Side-chain edits in a minibinder against a bacterial CENP-V/GFA domain protein

Our target is a bacterial CENP-V/GFA domain-containing protein, or possibly one domain of it. The site we are looking at combines a helix near the end of its chain with neighbouring loops and strands.

Here is the target sequence: MSRSVTGGCRCGAVRYDLTPDRLPPVYCCHCRDCQTWSGSAFVEQAVVPANALSITKGAPTEQAFTTPIGVISRQFGCPACFSRLYTASPSRPGMLTLRAGTLDASDAVMPIAHIWTKRMQRWITLPDGVPAFAENAPADAFAAILSRAVRGEAT

And here is the starting design, a helical minibinder of 80 residues: SNPYAEGVVLILLMMASDAEKKGDAAKMNNTLSITKEMIEEFPNEVKKYEKQFLEILGKFDENLAKEFKAALDEGLRRAQ

Predicted starting complex, target first:
Amino acid sequence: MSRSVTGGCRCGAVRYDLTPDRLPPVYCCHCRDCQTWSGSAFVEQAVVPANALSITKGAPTEQAFTTPIGVISRQFGCPACFSRLYTASPSRPGMLTLRAGTLDASDAVMPIAHIWTKRMQRWITLPDGVPAFAENAPADAFAAILSRAVRGEAT
Amino acid sequence: SNPYAEGVVLILLMMASDAEKKGDAAKMNNTLSITKEMIEEFPNEVKKYEKQFLEILGKFDENLAKEFKAALDEGLRRAQ
Repeated sequence: MSRSVTGGCRCGAVRYDLTPDRLPPVYCCHCRDCQTWSGSAFVEQAVVPANALSITKGAPTEQAFTTPIGVISRQFGCPACFSRLYTASPSRPGMLTLRAGTLDASDAVMPIAHIWTKRMQRWITLPDGVPAFAENAPADAFAAILSRAVRGEAT
Repeated sequence: SNPYAEGVVLILLMMASDAEKKGDAAKMNNTLSITKEMIEEFPNEVKKYEKQFLEILGKFDENLAKEFKAALDEGLRRAQ
């Protein structure tokens, strides 16, 4: 019997499911914007196709803003408690960046990469054997990491 | 089908499109290499975007389009 991967906002007003019935590949971003957006040392993120995520309760509210480098970010969060669930960008049509900390099984997440480690808080020690990049990962390196994760080459 | 694998295939398609627009042969070859790895496990997910890959690769280098087609046909054959 398979189980859906589920998540939602802090207050429970907005809920979602993911398909397939397993966690998506998750990476951590340590950049200053992510620290500010979350109020935390980093953000756990997963790039998922929009058709993998279904809203099962409530509806998120969209807010858009332009980053300092001119990129538009569309953010989706709970209108009641302000939990940010995912973002979308015109540069990746059909894809969402999910906040993996909103997954119900977030304690089972094992990040497959770390980016923007040049802004990483000094107390953090990264695990051995997990790729780390001082800034954004090059697109081909990131795609290769994602390919290995979905292919199930866990070692 | 696997939506996470399909998501990776869509990322690879966007990378191929960007490489074609910029004439970036190194990026195109790297993208094709990763796409061929995805074909080994997820040929059906790649098949959904076969037309788009062939169009982009064919505009860039006919030999790369032939290489992709051969890899996809073999992957589909092995997955049956």

On one side of the site lie the target's loop from Thr19 to Pro25, the stretch from Val47 to Ala52, and a patch from Ser91 to Met95. On the other is the helix running from Ala139 to Arg151. The binder presents its first two helices to this surface.

All the structures and effects we discuss come from prediction rather than measurement, and real binding may differ. Edits are always to the binder, and each mutant is made from and compared with the baseline, the best design so far.

We begin with p.Met15Arg + p.Glu40Gln + p.Glu41Asp + p.Phe42Trp, and predicted affinity is far lower. In the baseline, binder Met15 lies against the target's Ala139, Asp140 and Ala143, while the other edited residues gather around target Arg151. The mutant cannot be placed reliably, so we cannot trace the loss to any one edit.

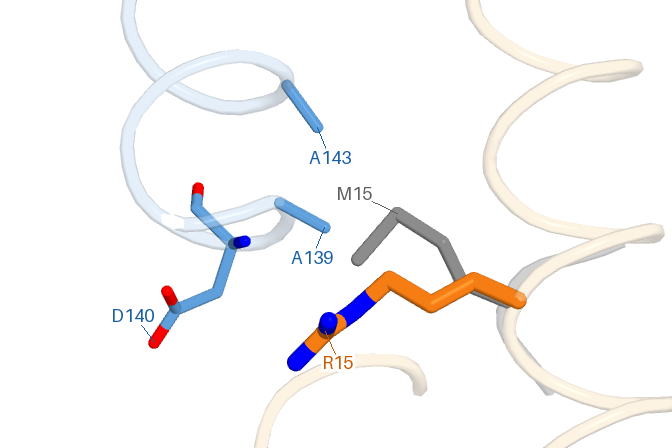
The p.Met15Arg edit beside target Ala139, Asp140 and Ala143, with the old side chain gray, the new one orange and target residues blue. These views use one predicted model apiece and draw its polar contacts as dashes; the text follows the consensus of the predictions, so the two can differ.

With p.Gly7Val + p.Lys59Asn, predicted binding is greatly reduced. The glycine only grazes the target, whereas valine meets its Val47, Val48, Pro49 and Met95. Position 59 makes no lasting contact either way. Binder Pro3, Val8 and Met15 each lose a partner, so the added bulk may shift the first helix.

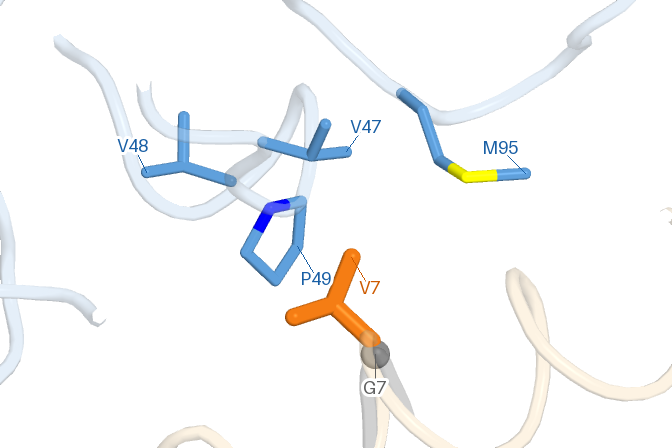
The p.Gly7Val edit with target Val47, Val48, Pro49 and Met95.

The pair p.Tyr4Phe + p.Ala5Leu is predicted to be very damaging. Binder Tyr4 nestles against the target's Thr19 to Pro25 loop and Val48, and hydrogen bonds to the backbone of target Arg22. Phenylalanine lacks the tyrosine's hydroxyl, and leucine adds bulk where alanine just brushes target Val150. Either could matter, but there is no dependable model of the new complex.

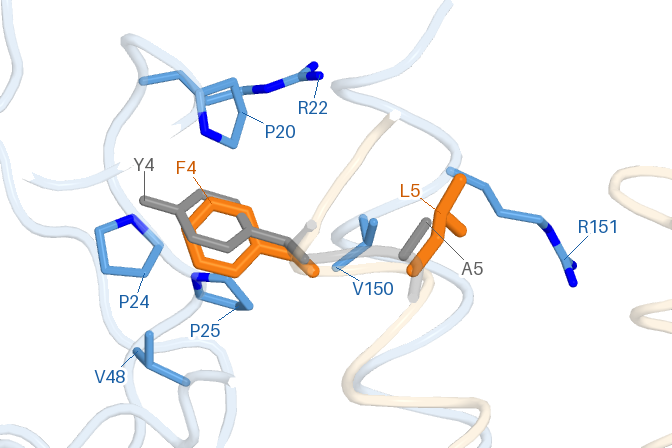
The p.Tyr4Phe + p.Ala5Leu edits near target Pro20, Arg22, Val48 and Val150.

Next comes p.Glu6Phe + p.Ile34Arg, which is predicted to destabilize the complex severely. The phenylalanine reaches target Pro49, but the arginine gives up isoleucine's contacts with target Asp140, Ala143 and Ala144. Binder Asn30 also loses its hydrogen bond to that aspartate. A long, charged side chain probably suits the alanine patch poorly, though the two edits are not separated.

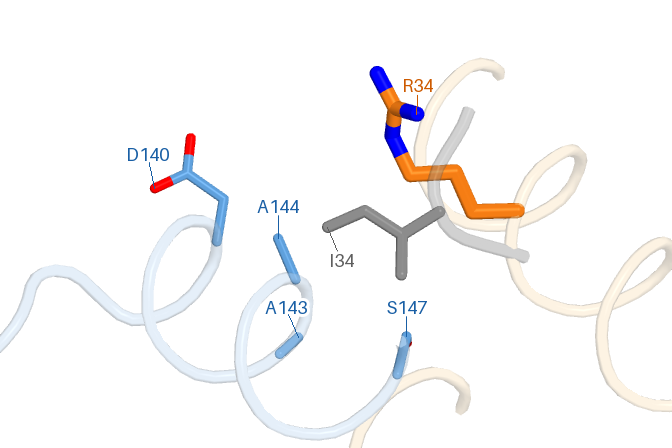
The p.Ile34Arg edit opposite target Asp140, Ala143, Ala144 and Ser147.

For p.Tyr4Val + p.Glu6Leu, predicted affinity is much lower. The glutamate scarcely reaches target Asn51, while the tyrosine covers a stretch of loop that valine is presumably too short to span. That remains an inference, because the mutant's placement is uncertain.

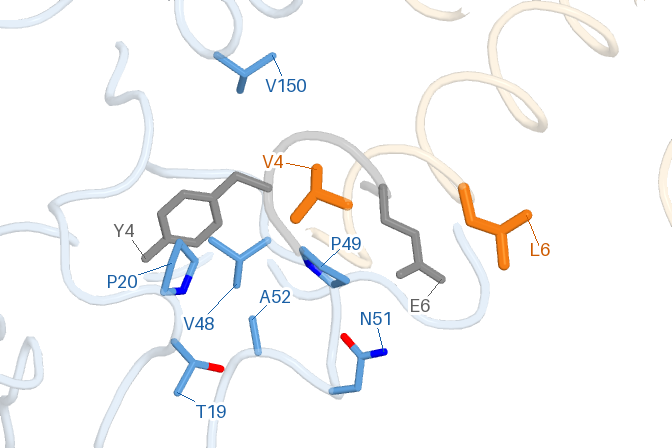
The p.Tyr4Val + p.Glu6Leu mutant laid onto the earlier pose, near target Thr19, Pro20, Val48 and Asn51.

Now take p.Tyr4Asp + p.Met15Phe + p.Met38Tyr + p.Phe42Asp, where predicted binding is reduced. The binder sits differently. Its residue 4 moves to target Ala139, residue 15 crosses to the area around target Pro20 and Val48, and residue 38 leaves the target helix for Arg92, Pro93 and Met95. Binder residue 42 loses its hold. These new contacts apparently do not repay the ones surrendered.

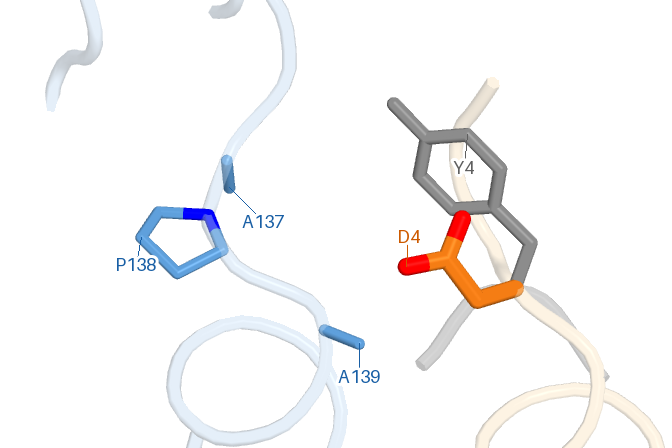
The p.Tyr4Asp edit, with the old binder laid onto the new pose, near target Ala137, Pro138 and Ala139.

The single edit p.Pro3Lys is predicted to be advantageous. Proline rests on target Thr19 and Pro20. Lysine keeps Thr19, extends to target Asn51 and Ala52, and hydrogen bonds to the Asn51 backbone. Its length and flexibility plausibly open up a surface that proline cannot reach. This mutant becomes the baseline.

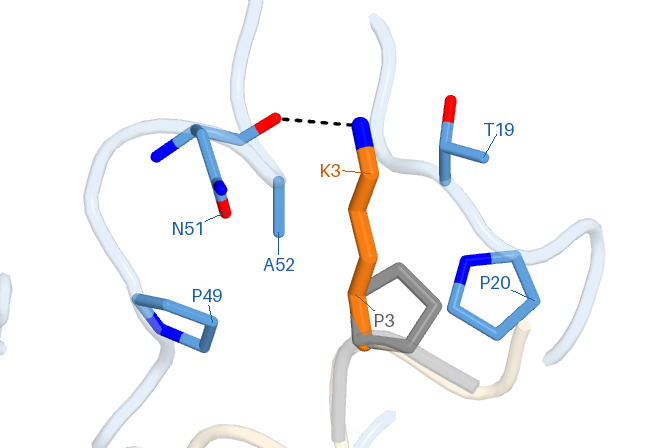
The p.Pro3Lys edit among target Thr19, Pro20, Asn51 and Ala52.

When we make p.Val8Leu, predicted affinity is lower. Valine fits against target Leu146, Ser147 and Val150, and leucine exchanges Val150 for Ala143. Both side chains are hydrophobic, so the preference here seems to be for valine's compact shape.

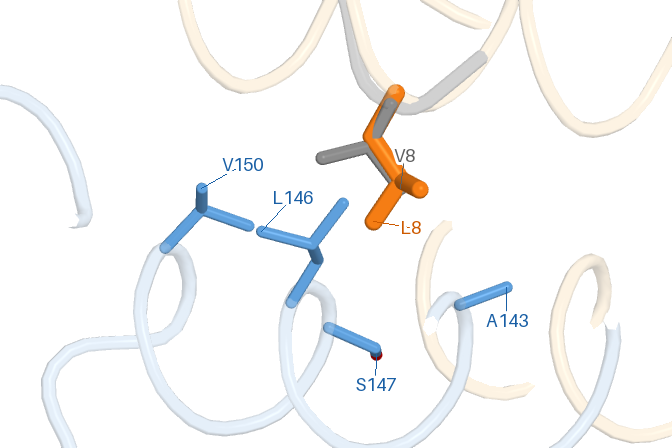
The p.Val8Leu edit facing target Ala143, Leu146, Ser147 and Val150.

With p.Asn2Asp + p.Leu10Met, predicted binding is improved. Asparagine hardly engages the target, but the negatively charged aspartate forms a salt bridge with its Arg22. Methionine keeps leucine's contact with target Met95 and adds Pro49 and Gly94. Either edit could supply the gain, and both enter the baseline.

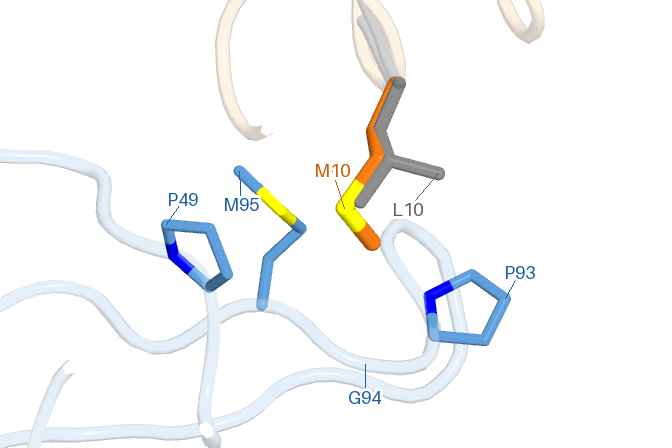
The p.Leu10Met edit beside target Pro49, Pro93, Gly94 and Met95.

The edit p.Lys27Val leaves predicted binding essentially unchanged. Neither side chain holds a steady contact with the target here, which fits that result. The baseline keeps its lysine.

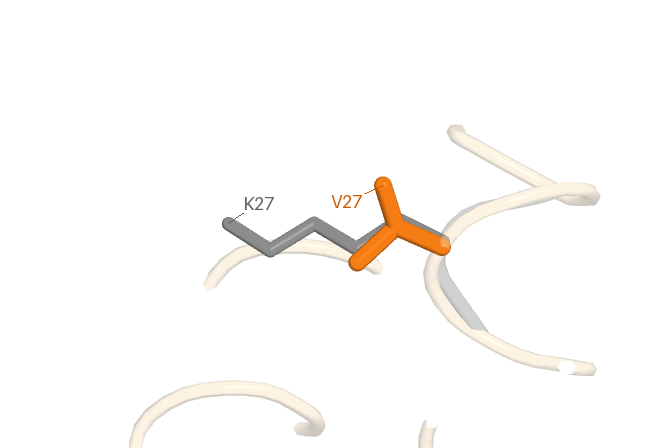
The p.Lys27Val edit, with no target residue close enough to draw.

Turning to p.Asp2His + p.Ile34Val, we find predicted affinity far lower. Histidine loses the salt bridge to target Arg22. Valine, one carbon smaller than isoleucine, keeps target Ala144 but no longer reaches Ala143. A charge pair and some nonpolar packing disappear together, and either may contribute.

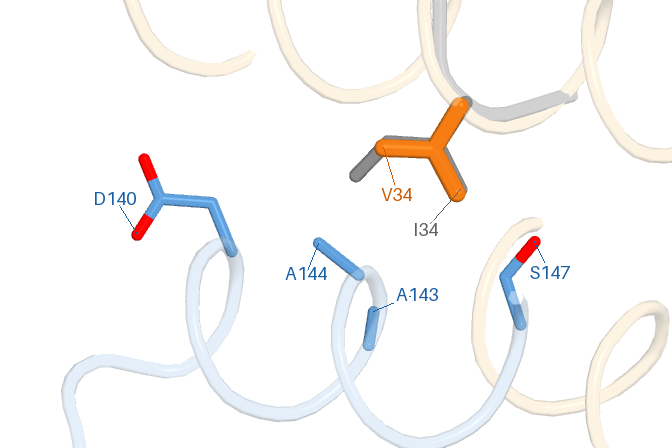
The p.Ile34Val edit with target Asp140, Ala143, Ala144 and Ser147.

On its own, p.Glu41Asp is predicted to be tolerated, with no clear gain. Aspartate stays against target Arg151 and adds a salt bridge, while binder Glu37 and Glu40 also gain polar contacts to that arginine. Those additions do not explain the flat outcome, and the baseline stays as it is.

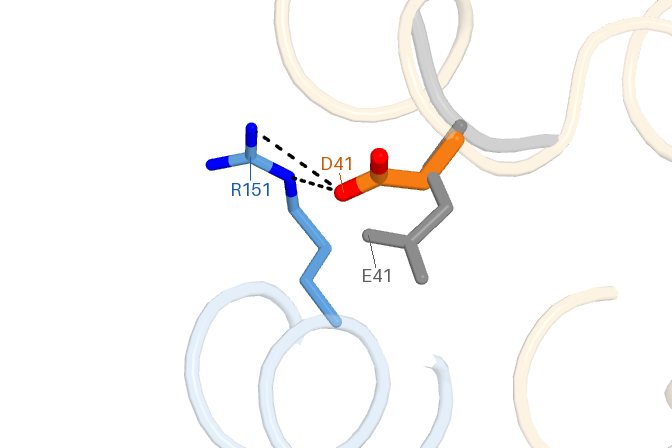
The p.Glu41Asp edit next to target Arg151.

The combination p.Ala5Met + p.Met38Asp is predicted to destabilize the complex. The new methionine leans on target Val150. At binder position 38, packing against target Ser147, Val150 and Arg151 gives way to a hydrogen bond with the serine and a salt bridge with the arginine. Binder Phe42 loses Val150 too, and binder Glu41 comes near the like-charged target Glu153. The polar gains may be too little to offset these costs.

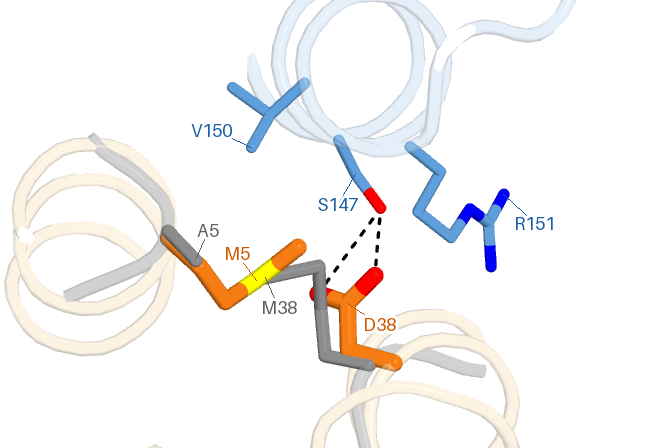
The p.Ala5Met + p.Met38Asp edits around target Ser147, Val150 and Arg151.

For p.Lys3Glu + p.Met15Ile + p.Glu37Asp + p.Glu41Asp, predicted affinity is higher. Binder Glu3 keeps lysine's packing partners and adds a hydrogen bond to target Thr19. Isoleucine retains only target Ala139 from methionine's contacts. At target Arg151, binder Asp37 trades a salt bridge for packing and a backbone hydrogen bond, while binder Asp41 gains a salt bridge. Since p.Glu41Asp alone makes little difference, the gain probably involves the other edits or their combination. All four join the baseline.

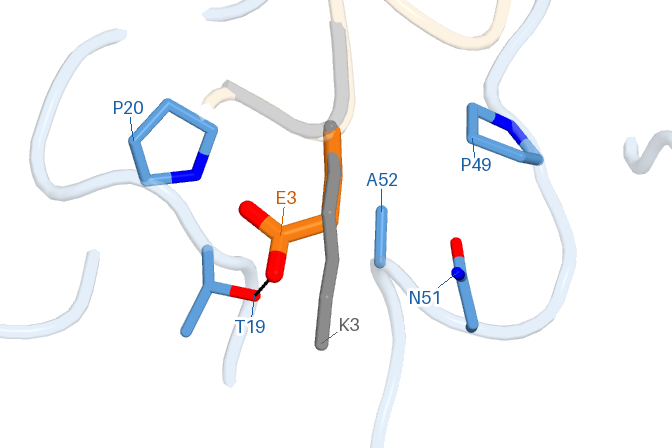
The p.Lys3Glu edit among target Thr19, Pro20, Asn51 and Ala52.

With p.Glu3Tyr + p.Val8Lys, predicted binding is sharply reduced. The edits replace the hydrogen bond partner of target Thr19 and put a charge where valine meets target Leu146 and Val150. Burying a lysine there would likely be costly, but no trustworthy arrangement emerges to confirm it.

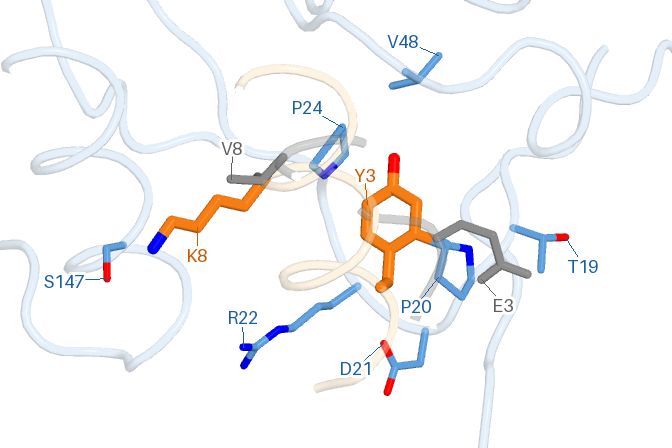
The p.Glu3Tyr + p.Val8Lys edits with target Thr19, Pro20, Arg22, Val48 and Ser147.

After p.Lys27Met + p.Asn30Thr, predicted affinity is about the same. Methionine touches target Asp140 just as lysine does, and threonine replaces asparagine's hydrogen bond to that residue with packing. Binder Ile34 also picks up target Ala143. The hydrogen bond seems replaceable in this setting, but neither edit is kept.

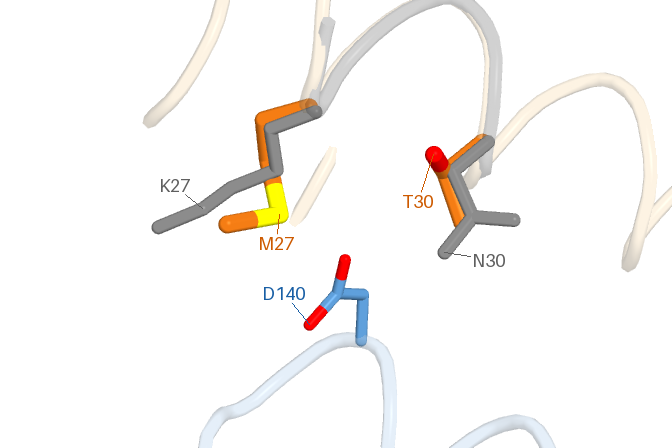
The p.Lys27Met + p.Asn30Thr edits beside target Asp140.

The mutant p.Glu3Thr + p.Ile34Ser is predicted to be damaging. Threonine hydrogen bonds to the backbone of target Thr19 and keeps Ala52, but loses Asn51. Serine only skims target Ala144, on which isoleucine rests. Both replacements are shorter, so thinner packing at either position could be responsible.

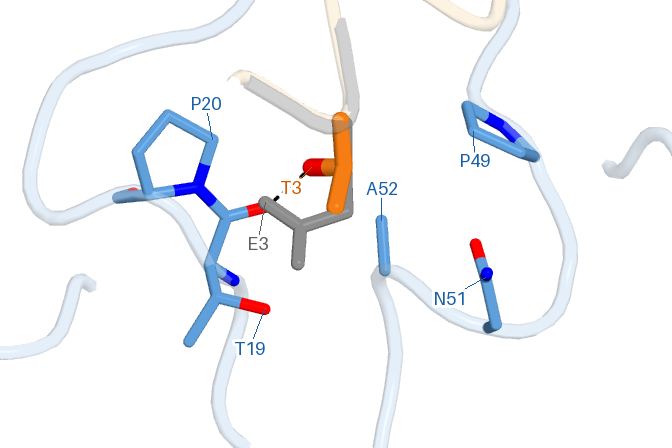
The p.Glu3Thr edit near target Thr19, Pro20, Asn51 and Ala52.

Consider p.Leu12Phe + p.Ile15Asn + p.Ile34Glu + p.Phe42Ile, which is predicted to destabilize the complex greatly. Binder Phe12 gains target Ala143 and Ser147, and binder Asn15 hydrogen bonds to the backbone of target Ala139. However, the glutamate sets a charge against target Ala144, and binder residue 42 lets go of target Val150 and Arg151. Poorer nonpolar coverage of the target helix is a plausible cause, though no single edit can be blamed.

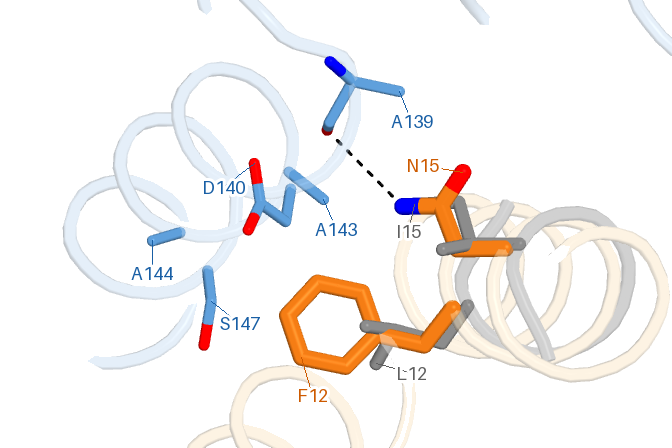
The p.Leu12Phe + p.Ile15Asn edits along target Ala139, Asp140, Ala143 and Ser147.

The best design overall differs from the start by p.Asn2Asp + p.Pro3Glu + p.Leu10Met + p.Met15Ile + p.Glu37Asp + p.Glu41Asp. Its predicted affinity is far higher, and its interface is modelled with confidence.

Here is its sequence: SDEYAEGVVMILLMIASDAEKKGDAAKMNNTLSITKDMIEDFPNEVKKYEKQFLEILGKFDENLAKEFKAALDEGLRRAQ

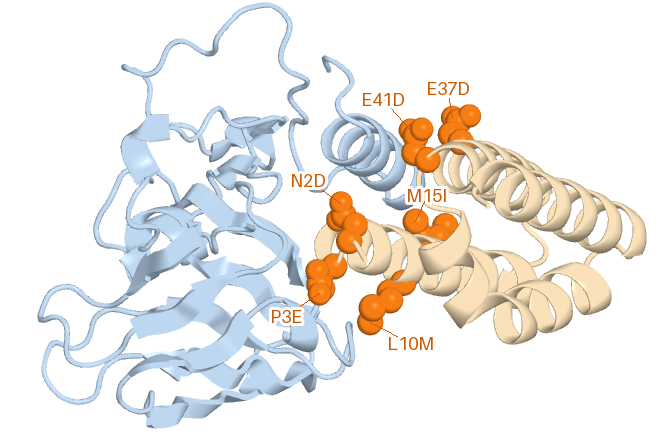
The whole final complex, with the target pale blue, the binder pale orange and side chains that differ from the start as orange spheres.

So what does this target want from a binder? The predictions favor a closely fitted, largely nonpolar centre. Binder Tyr4 covers the target loop around Arg22, while binder Val8, Ile34, Met38 and Phe42 line the target helix. The evidence is most direct at position 8, where even leucine lowers predicted affinity. Every mutant that alters one of the other four also fares worse, but always with accompanying edits. The favored design adds binder Met10 against target Gly94 and Met95, and binder Ile15 against target Ala139.

Around that centre, the predictions favor polar side chains with a partner in reach. These are an aspartate at binder position 2 for target Arg22, a long residue such as glutamate or lysine at position 3 for target Thr19, Asn51 and Ala52, and acidic residues at positions 37, 40 and 41 around target Arg151. Binder positions 27 and 30 appear to allow some freedom.

On the same predicted evidence, we would avoid added bulk at binder positions 7 and 8, charges in the nonpolar centre, and smaller side chains at positions 4, 34 and 42. A new hydrogen bond or salt bridge looks most useful when the packing around it is preserved.